Designing a nanobody against a bacterial molybdopterin-binding protein

The target was a bacterial molybdopterin-binding protein, possibly just one domain of it, and the binder was a nanobody of 112 residues.

Target sequence: MMQKLIPLLFLCALVGCASSPSDKGAILIDGDLRHSRQWTAAMIESELASDIRIVNHATRDGAVSLRAIPLSSLVRLAEPRIDDSKKNHALAFAVVVSATDGYSAVFTYDEVVPFRDAPDYVYLAFAEAGGPLPPKYAPARLVLESAKGDARKMYAVDHIRVVDLADSRSAAQP

Starting nanobody: EVQLVESGGGLVQAGGSLRLSCVASGISISNSGLAWYRQPPGNERDWVATIIDEYTGYADSVKGRFTVSRDNAKNTLYLQMNSLEPEDTATYYCWDLTKNIWGQGTLVTVSS

Folding the sequences together gives this model.
Amino acid sequence: MMQKLIPLLFLCALVGCASSPSDKGAILIDGDLRHSRQWTAAMIESELASDIRIVNHATRDGAVSLRAIPLSSLVRLAEPRIDDSKKNHALAFAVVVSATDGYSAVFTYDEVVPFRDAPDYVYLAFAEAGGPLPPKYAPARLVLESAKGDARKMYAVDHIRVVDLADSRSAAQP
Amino acid sequence: EVQLVESGGGLVQAGGSLRLSCVASGISISNSGLAWYRQPPGNERDWVATIIDEYTGYADSVKGRFTVSRDNAKNTLYLQMNSLEPEDTATYYCWDLTKNIWGQGTLVTVSS
Repeated sequence: MMQKLIPLLFLCALVGCASSPSDKGAILIDGDLRHSRQWTAAMIESELASDIRIVNHATRDGAVSLRAIPLSSLVRLAEPRIDDSKKNHALAFAVVVSATDGYSAVFTYDEVVPFRDAPDYVYLAFAEAGGPLPPKYAPARLVLESAKGDARKMYAVDHIRVVDLADSRSAAQP
Repeated sequence: EVQLVESGGGLVQAGGSLRLSCVASGISISNSGLAWYRQPPGNERDWVATIIDEYTGYADSVKGRFTVSRDNAKNTLYLQMNSLEPEDTATYYCWDLTKNIWGQGTLVTVSS
């Protein structure tokens, strides 16, 4: 016999306490850049609509169609602190992608922000083609286009950190 | 339990060569971004080299002289240092930037 749990949910709806001030669905982008920001799926839909692509992601149980943006779309808008007067300064940049459980992967800047006109490799999927991501995969999935054997794919991504390796402050000691 | 341990430092004459090793234990380096930094006496820690997947990158001051590599089977990061100069004198550290773990450092002294 199931317990009487429904009354509390009903009372919560009347007072409008459903939303939390915490932004659990957000992806933080920060680091050695000018414009740190938290991004939600809704902000991506409204502000980056022209960058949205359908990507197919192979899983052990088949393929899933995802709504994604190139990760370069977020990184370019954040304006990494690249000094164009310094030769090859961009080559000293890395992008650290982290999941909600602390799992992390690292990419070179050039893998994330390819040369002019080169195709994007790293995508951030914020929804399925038919609806939101299942909670297990939220806020985002990292999808690597056509890469075989690249173990840096991940889900539940909530943090993108852009790091200037040549800046001693970015390599802060523990 | 989890640590990075550098070795291979020492005293070497200018123009000489050294190979530094950084052995990881308690973690795998196979999918990590890894870097070498150095701290000259009385100075801040400077970036030397990075290896991420198949990509390698170098500070301008060491390009053409230093080579970073790794052996995933031995769980070891290497730095081959050739044509050493007195200004290469520093304590060299390895860093797993994916897991944010630093080694203890190995001292390299280059004499004129």

The site combined a strand surface (target Ser104 to Thr108), helical residues such as Ala92, Glu111 and Ala171, and loop residues including Asp150, Arg152 and Leu165. The nanobody met it with its framework and its CDR2 and CDR3 loops. Numbering runs sequentially along each chain and follows no antibody scheme. All structures and binding effects here were computed, and however believable they seem, none was measured.

1. The first change was L97Q in CDR3, where the binder's Leu97 rested against target Val106 and Leu165. The variant was predicted to bind far worse than the starting design, which remained the running best. No reliable pose emerged, so its contacts could not be read. A polar amide is probably a poor substitute for leucine between hydrophobic side chains.

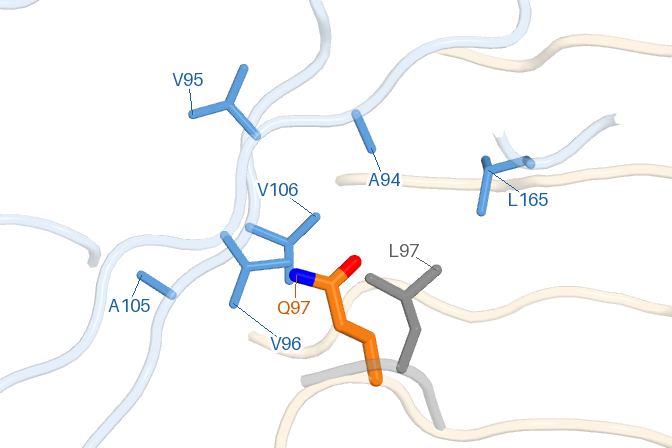
L97Q laid onto the earlier pose near target Val106 and Leu165, with the old side chain gray, the new one orange and target residues blue. In every panel, a dashed line is a polar contact in that particular model; the text follows the consensus of the predictions, so the two can differ.

2. D53R reversed a charge in CDR2. The binder's Asp53 formed a salt bridge with target Arg152 but also lay near the acidic Glu111 and Asp150. Predicted to bind better, this variant became the running best. Arg53 made a salt bridge with Asp150 and still touched Arg152, despite their like charges. Elsewhere, binder Leu97 gained a backbone hydrogen bond to target Arg161, and binder Thr98 reached Ala105. The acidic neighbours seemed to matter more than the basic one.

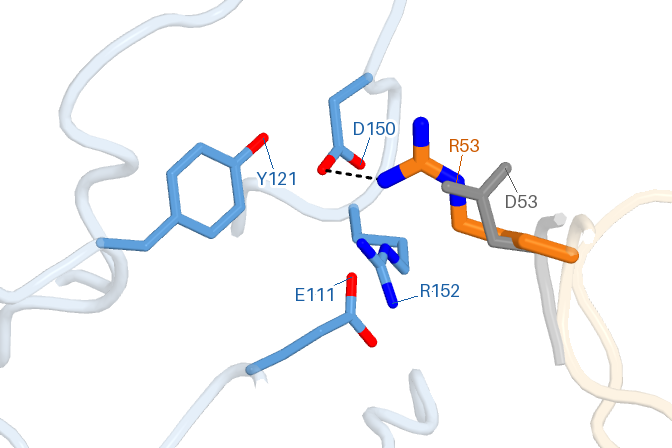
D53R with target Glu111, Asp150 and Arg152.

3. G33V added a branched side chain in CDR1, where the binder's Gly33 only grazed target Val106. Binding was predicted to be far worse, and the change was dropped. The model found no convincing pose. Valine may have lacked room, or the loop may have needed a backbone shape that glycine adopts more easily.

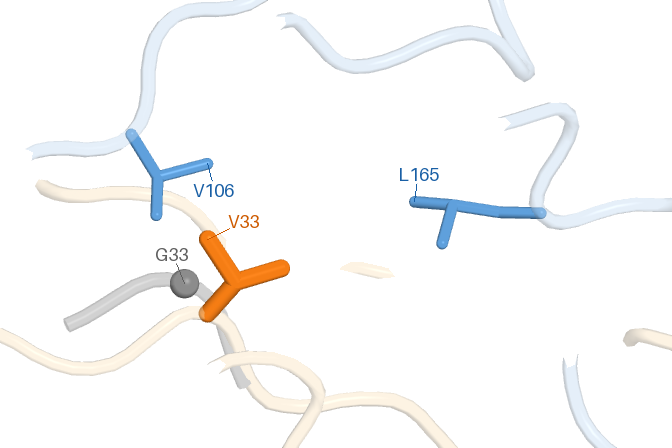
G33V with target Val106 and Leu165.

4. I52V and Y55W came together in CDR2. The binder's Ile52 lay across target Val106, Phe107 and Thr108, while Tyr55 touched Thr108 and hydrogen-bonded to the backbone of Leu91. The pair was predicted to bind far worse and was set aside. Val52 no longer reached Phe107, and Trp55 touched Leu91 and Thr108 without the hydrogen bond. Binder Glu44 also lost its hydrogen bond to target Ser168. This variant alone could not show which change was responsible.

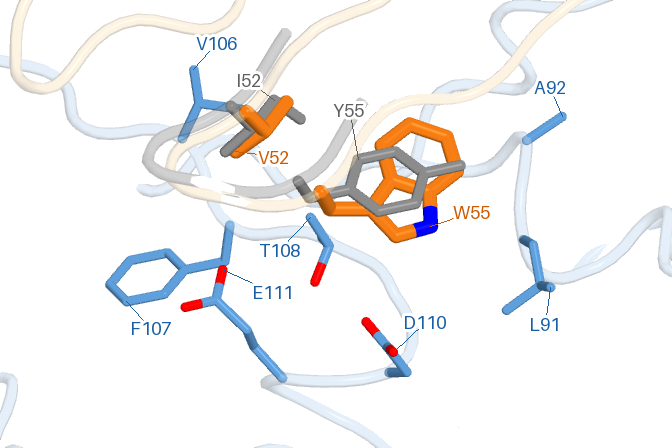
I52V and Y55W with target Leu91, Val106, Phe107 and Thr108.

5. The next variant combined I52N with L97F. Binder Ile52 covered target Val106 to Thr108, and Leu97 touched Val106 and Leu165 while its backbone bonded to Arg161. The variant was predicted to bind far worse, leaving the running best in place. It had no dependable pose. A polar group on a largely hydrophobic patch, a bulky ring in place of leucine, or both could have been the cause.

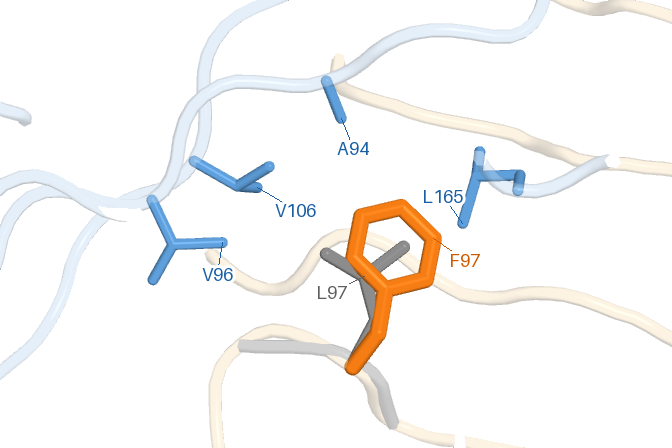
L97F, with the variant laid onto the earlier pose, near target Val106 and Leu165.

6. S32I in CDR1 was paired with Y55M. The binder's Ser32 brushed target Val106, and Tyr55 had its Thr108 contact and its hydrogen bond to Leu91. This pair was predicted to bind worse and was not kept. Ile32 found no lasting partner, while Met55 touched Thr108 and Glu111 but lacked the hydrogen bond. Losing that bond may have contributed, though the changes were not separated.

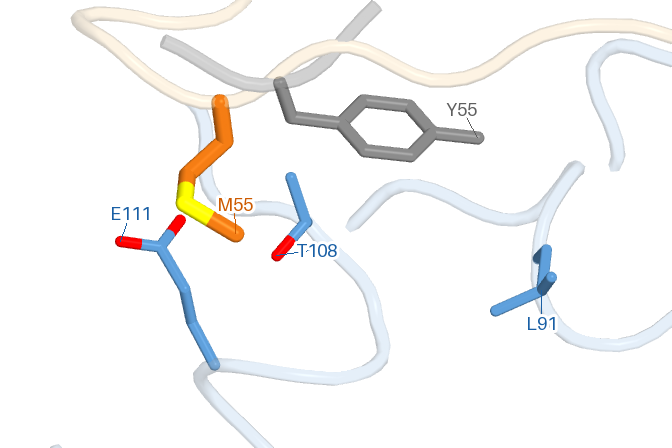
Y55M with target Leu91, Thr108 and Glu111.

7. Y55R and G57H both fell in CDR2. Binder Tyr55 met target Leu91 and Thr108 as before, whereas Gly57 had no consistent contact. The variant was predicted to bind far better, and both changes joined D53R in the running best. Arg55 lay against Thr108 and Glu111 and formed a salt bridge with Asp110. His57 touched Leu91 and Thr108 and hydrogen-bonded to Asp110. Engaging this acidic patch apparently outweighed the loss of CDR3 contacts with target Ser104, Ala105 and Arg161, but neither change could be credited separately here.

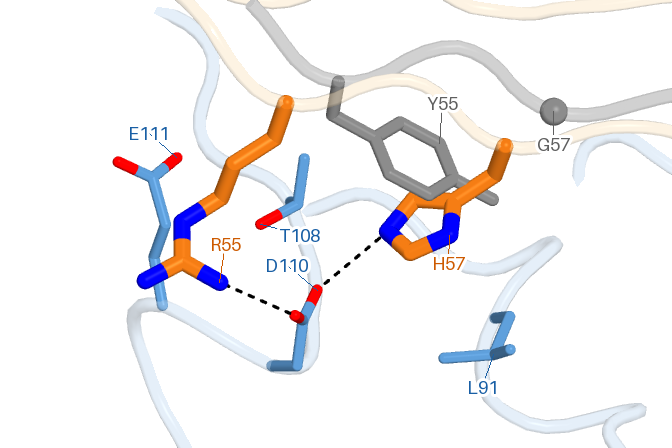
Y55R and G57H with target Leu91, Thr108, Asp110 and Glu111.

8. H57A trimmed the binder's histidine, which touched target Leu91 and Thr108 and bonded to Asp110. Predicted binding was about the same, so the running best retained His57. Ala57 kept only the Leu91 contact. The histidine's other interactions therefore seemed dispensable while Arg55 was present.

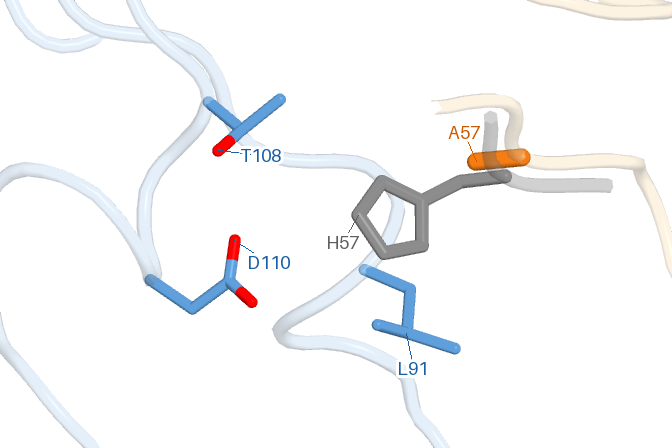
H57A with target Leu91, Thr108 and Asp110.

9. H57D put an acid at the same binder position, again replacing the contacts with target Leu91, Thr108 and Asp110. This variant was predicted to bind far worse and was discarded. Asp57 scarcely reached Leu91, and binder Arg55 no longer lay against Glu111. Since alanine had been tolerated, the likely cause was repulsion from Asp110 rather than the missing histidine.

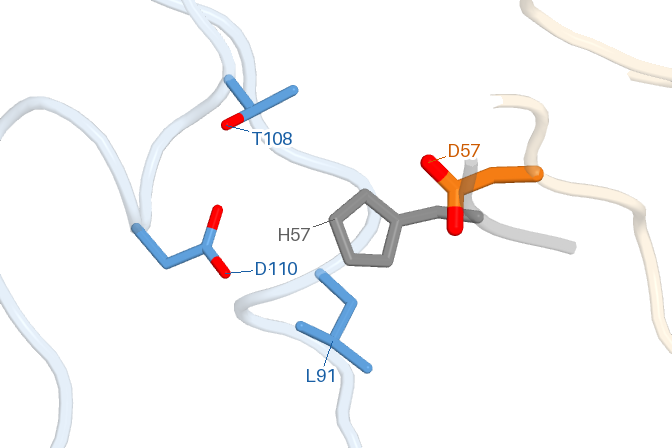
H57D with target Leu91, Thr108 and Asp110.

10. R55Y restored the original tyrosine, together with H57A. Binder Arg55 had touched target Thr108 and Glu111, His57 had touched Leu91 and Thr108, and both had bonded to Asp110. The combination was predicted to bind far worse, and the running best stood. Tyr55 regained its hydrogen bond to Leu91, but neither it nor Ala57 engaged Asp110. This variant differed from variant 8 only at position 55, which singled out Arg55 as important, probably through its charge.

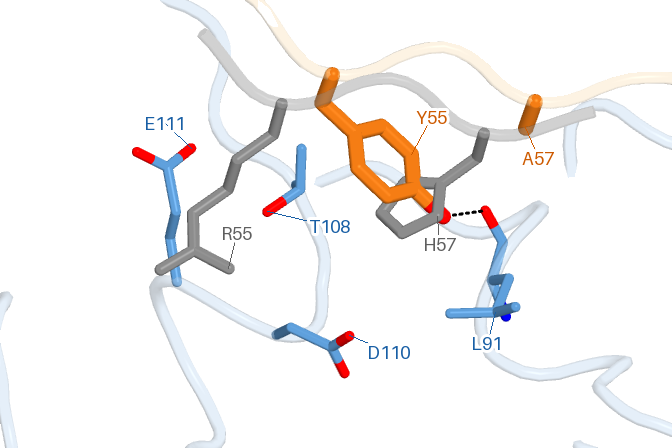
R55Y and H57A with target Leu91, Thr108, Asp110 and Glu111.

11. N100D introduced an acid in CDR3, where the binder's Asn100 had no regular contact with the target. The variant was predicted to bind about as well as the running best and was not adopted. Asp100 found no steady partner either, suggesting that this position lay outside the working interface.

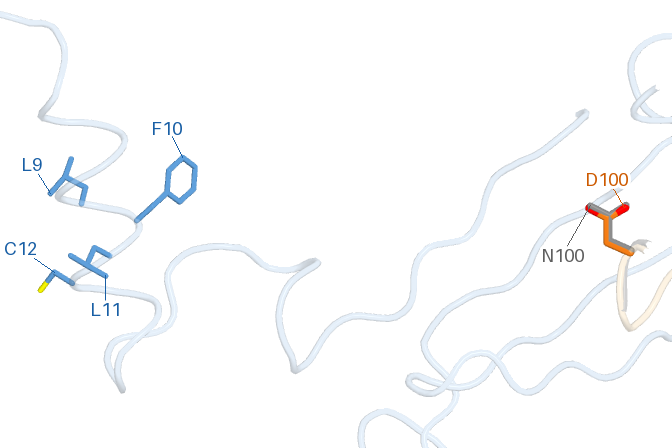
N100D with target Leu9, Phe10, Leu11 and Cys12.

12. I52G removed the binder side chain that covered target Val106, Phe107 and Thr108. The variant was predicted to bind worse, so Ile52 stayed. Gly52 only skimmed Val106, Thr108 and Glu111. Binder Arg53 and Glu54 gained backbone hydrogen bonds to Glu111, while Arg55 lost its Thr108 contact. The loop seemed to resettle without making up for the lost hydrophobic packing.

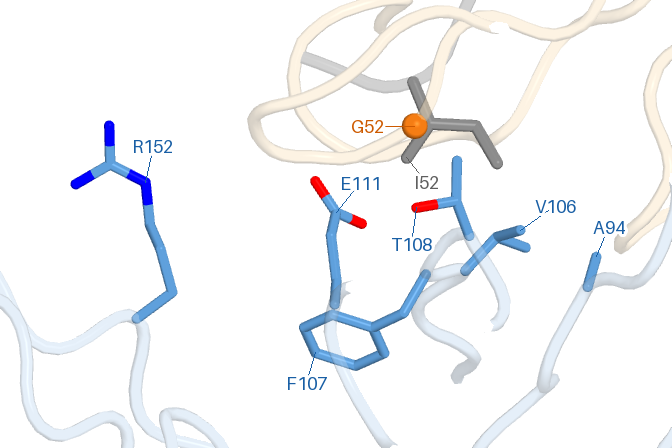
I52G with target Val106, Phe107, Thr108 and Glu111.

13. I52V, now on its own, shortened that same side chain over target Val106 to Thr108 by one carbon. It was predicted to bind better and entered the running best. Val52 kept Val106 and Thr108 but gave up Phe107. The contacts did not explain the gain, although valine may simply have fitted more comfortably. The result cast suspicion on Y55W in variant 4, with the caution that positions 55 and 57 now differed.

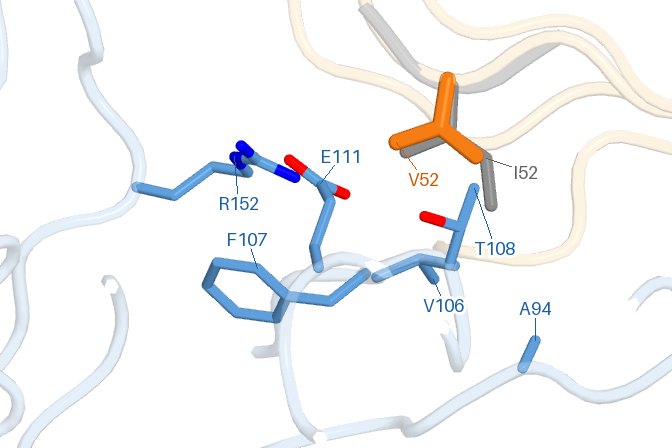
I52V with target Val106, Phe107 and Thr108.

14. H57K replaced the binder's histidine, still touching target Leu91 and Thr108 and hydrogen-bonded to Asp110. Binding was predicted to be essentially unchanged, and His57 remained. Lys57 kept the same neighbours and formed a salt bridge with Asp110. Another positive charge may have added little because Arg55 already served that acid.

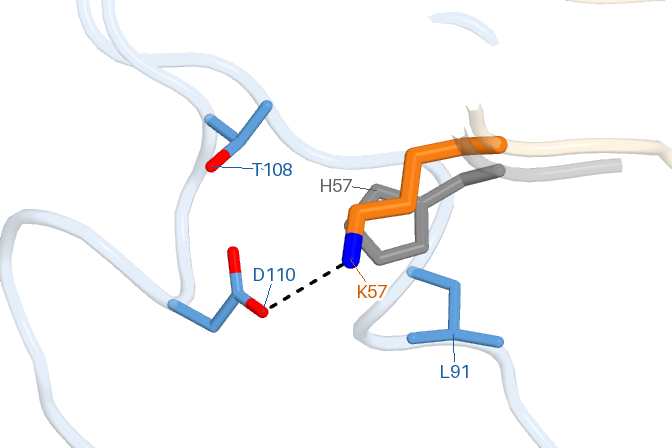
H57K with target Leu91, Thr108 and Asp110.

15. R53G removed a binder arginine that formed a salt bridge with target Asp150, hydrogen-bonded to the backbone of Gly149 and touched Arg152. The variant was predicted to bind worse and was not carried forward. Gly53 made no persistent contact, and a new hydrogen bond from binder Arg45 to target Gln173 did not compensate. Arg53 thus seemed useful in itself, beyond having replaced an acid.

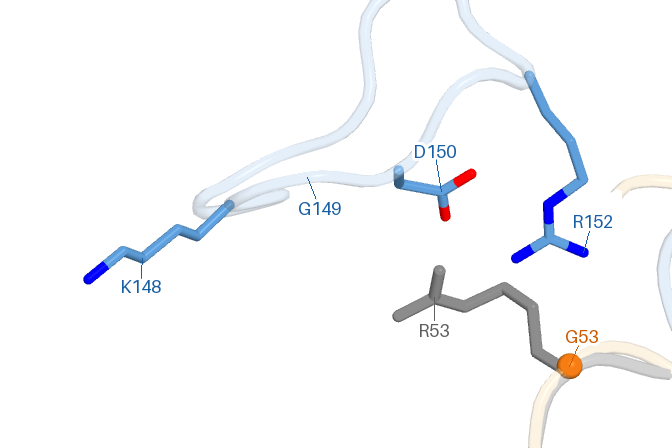
R53G with target Gly149, Asp150 and Arg152.

The best design overall was variant 13, carrying I52V, D53R, Y55R and G57H, all in CDR2. It was predicted to bind far better than the start, with a confidently modelled interface in which Arg55 formed salt bridges to both Asp110 and Glu111.

Final nanobody: EVQLVESGGGLVQAGGSLRLSCVASGISISNSGLAWYRQPPGNERDWVATIVRERTHYADSVKGRFTVSRDNAKNTLYLQMNSLEPEDTATYYCWDLTKNIWGQGTLVTVSS

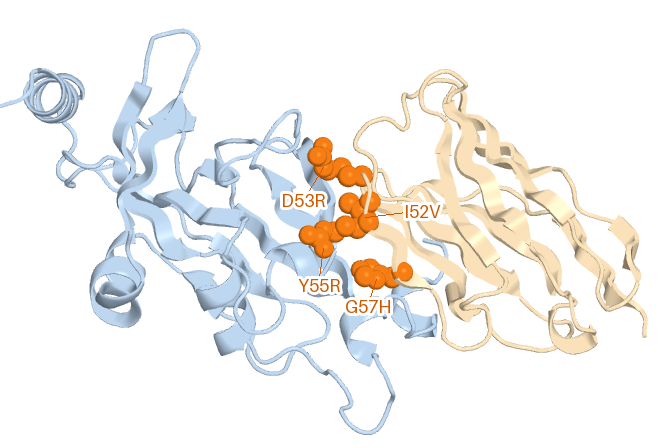
The final complex, with the target pale blue, the binder pale orange and side chains that differ from the start as orange spheres.

Against this target, the predictions favored positive charge facing the acidic residues: binder Arg55 at target Asp110 and Glu111, and Arg53 at Asp150. They also favored aliphatic side chains around target Val106, with valine at binder position 52 ahead of isoleucine, glycine behind isoleucine, and leucine retained at 97. Position 57 accepted histidine, alanine or lysine. Binder Tyr37, Trp47, Thr50, Trp95 and Trp102 covered target Ala92, Leu165 and Ala171, and Glu44 bonded to Ser168, but none was varied. The predictions argued against an acid at binder position 53 or 57, removing either CDR2 arginine, a polar glutamine at 97, and replacing Gly33 with the bulkier valine.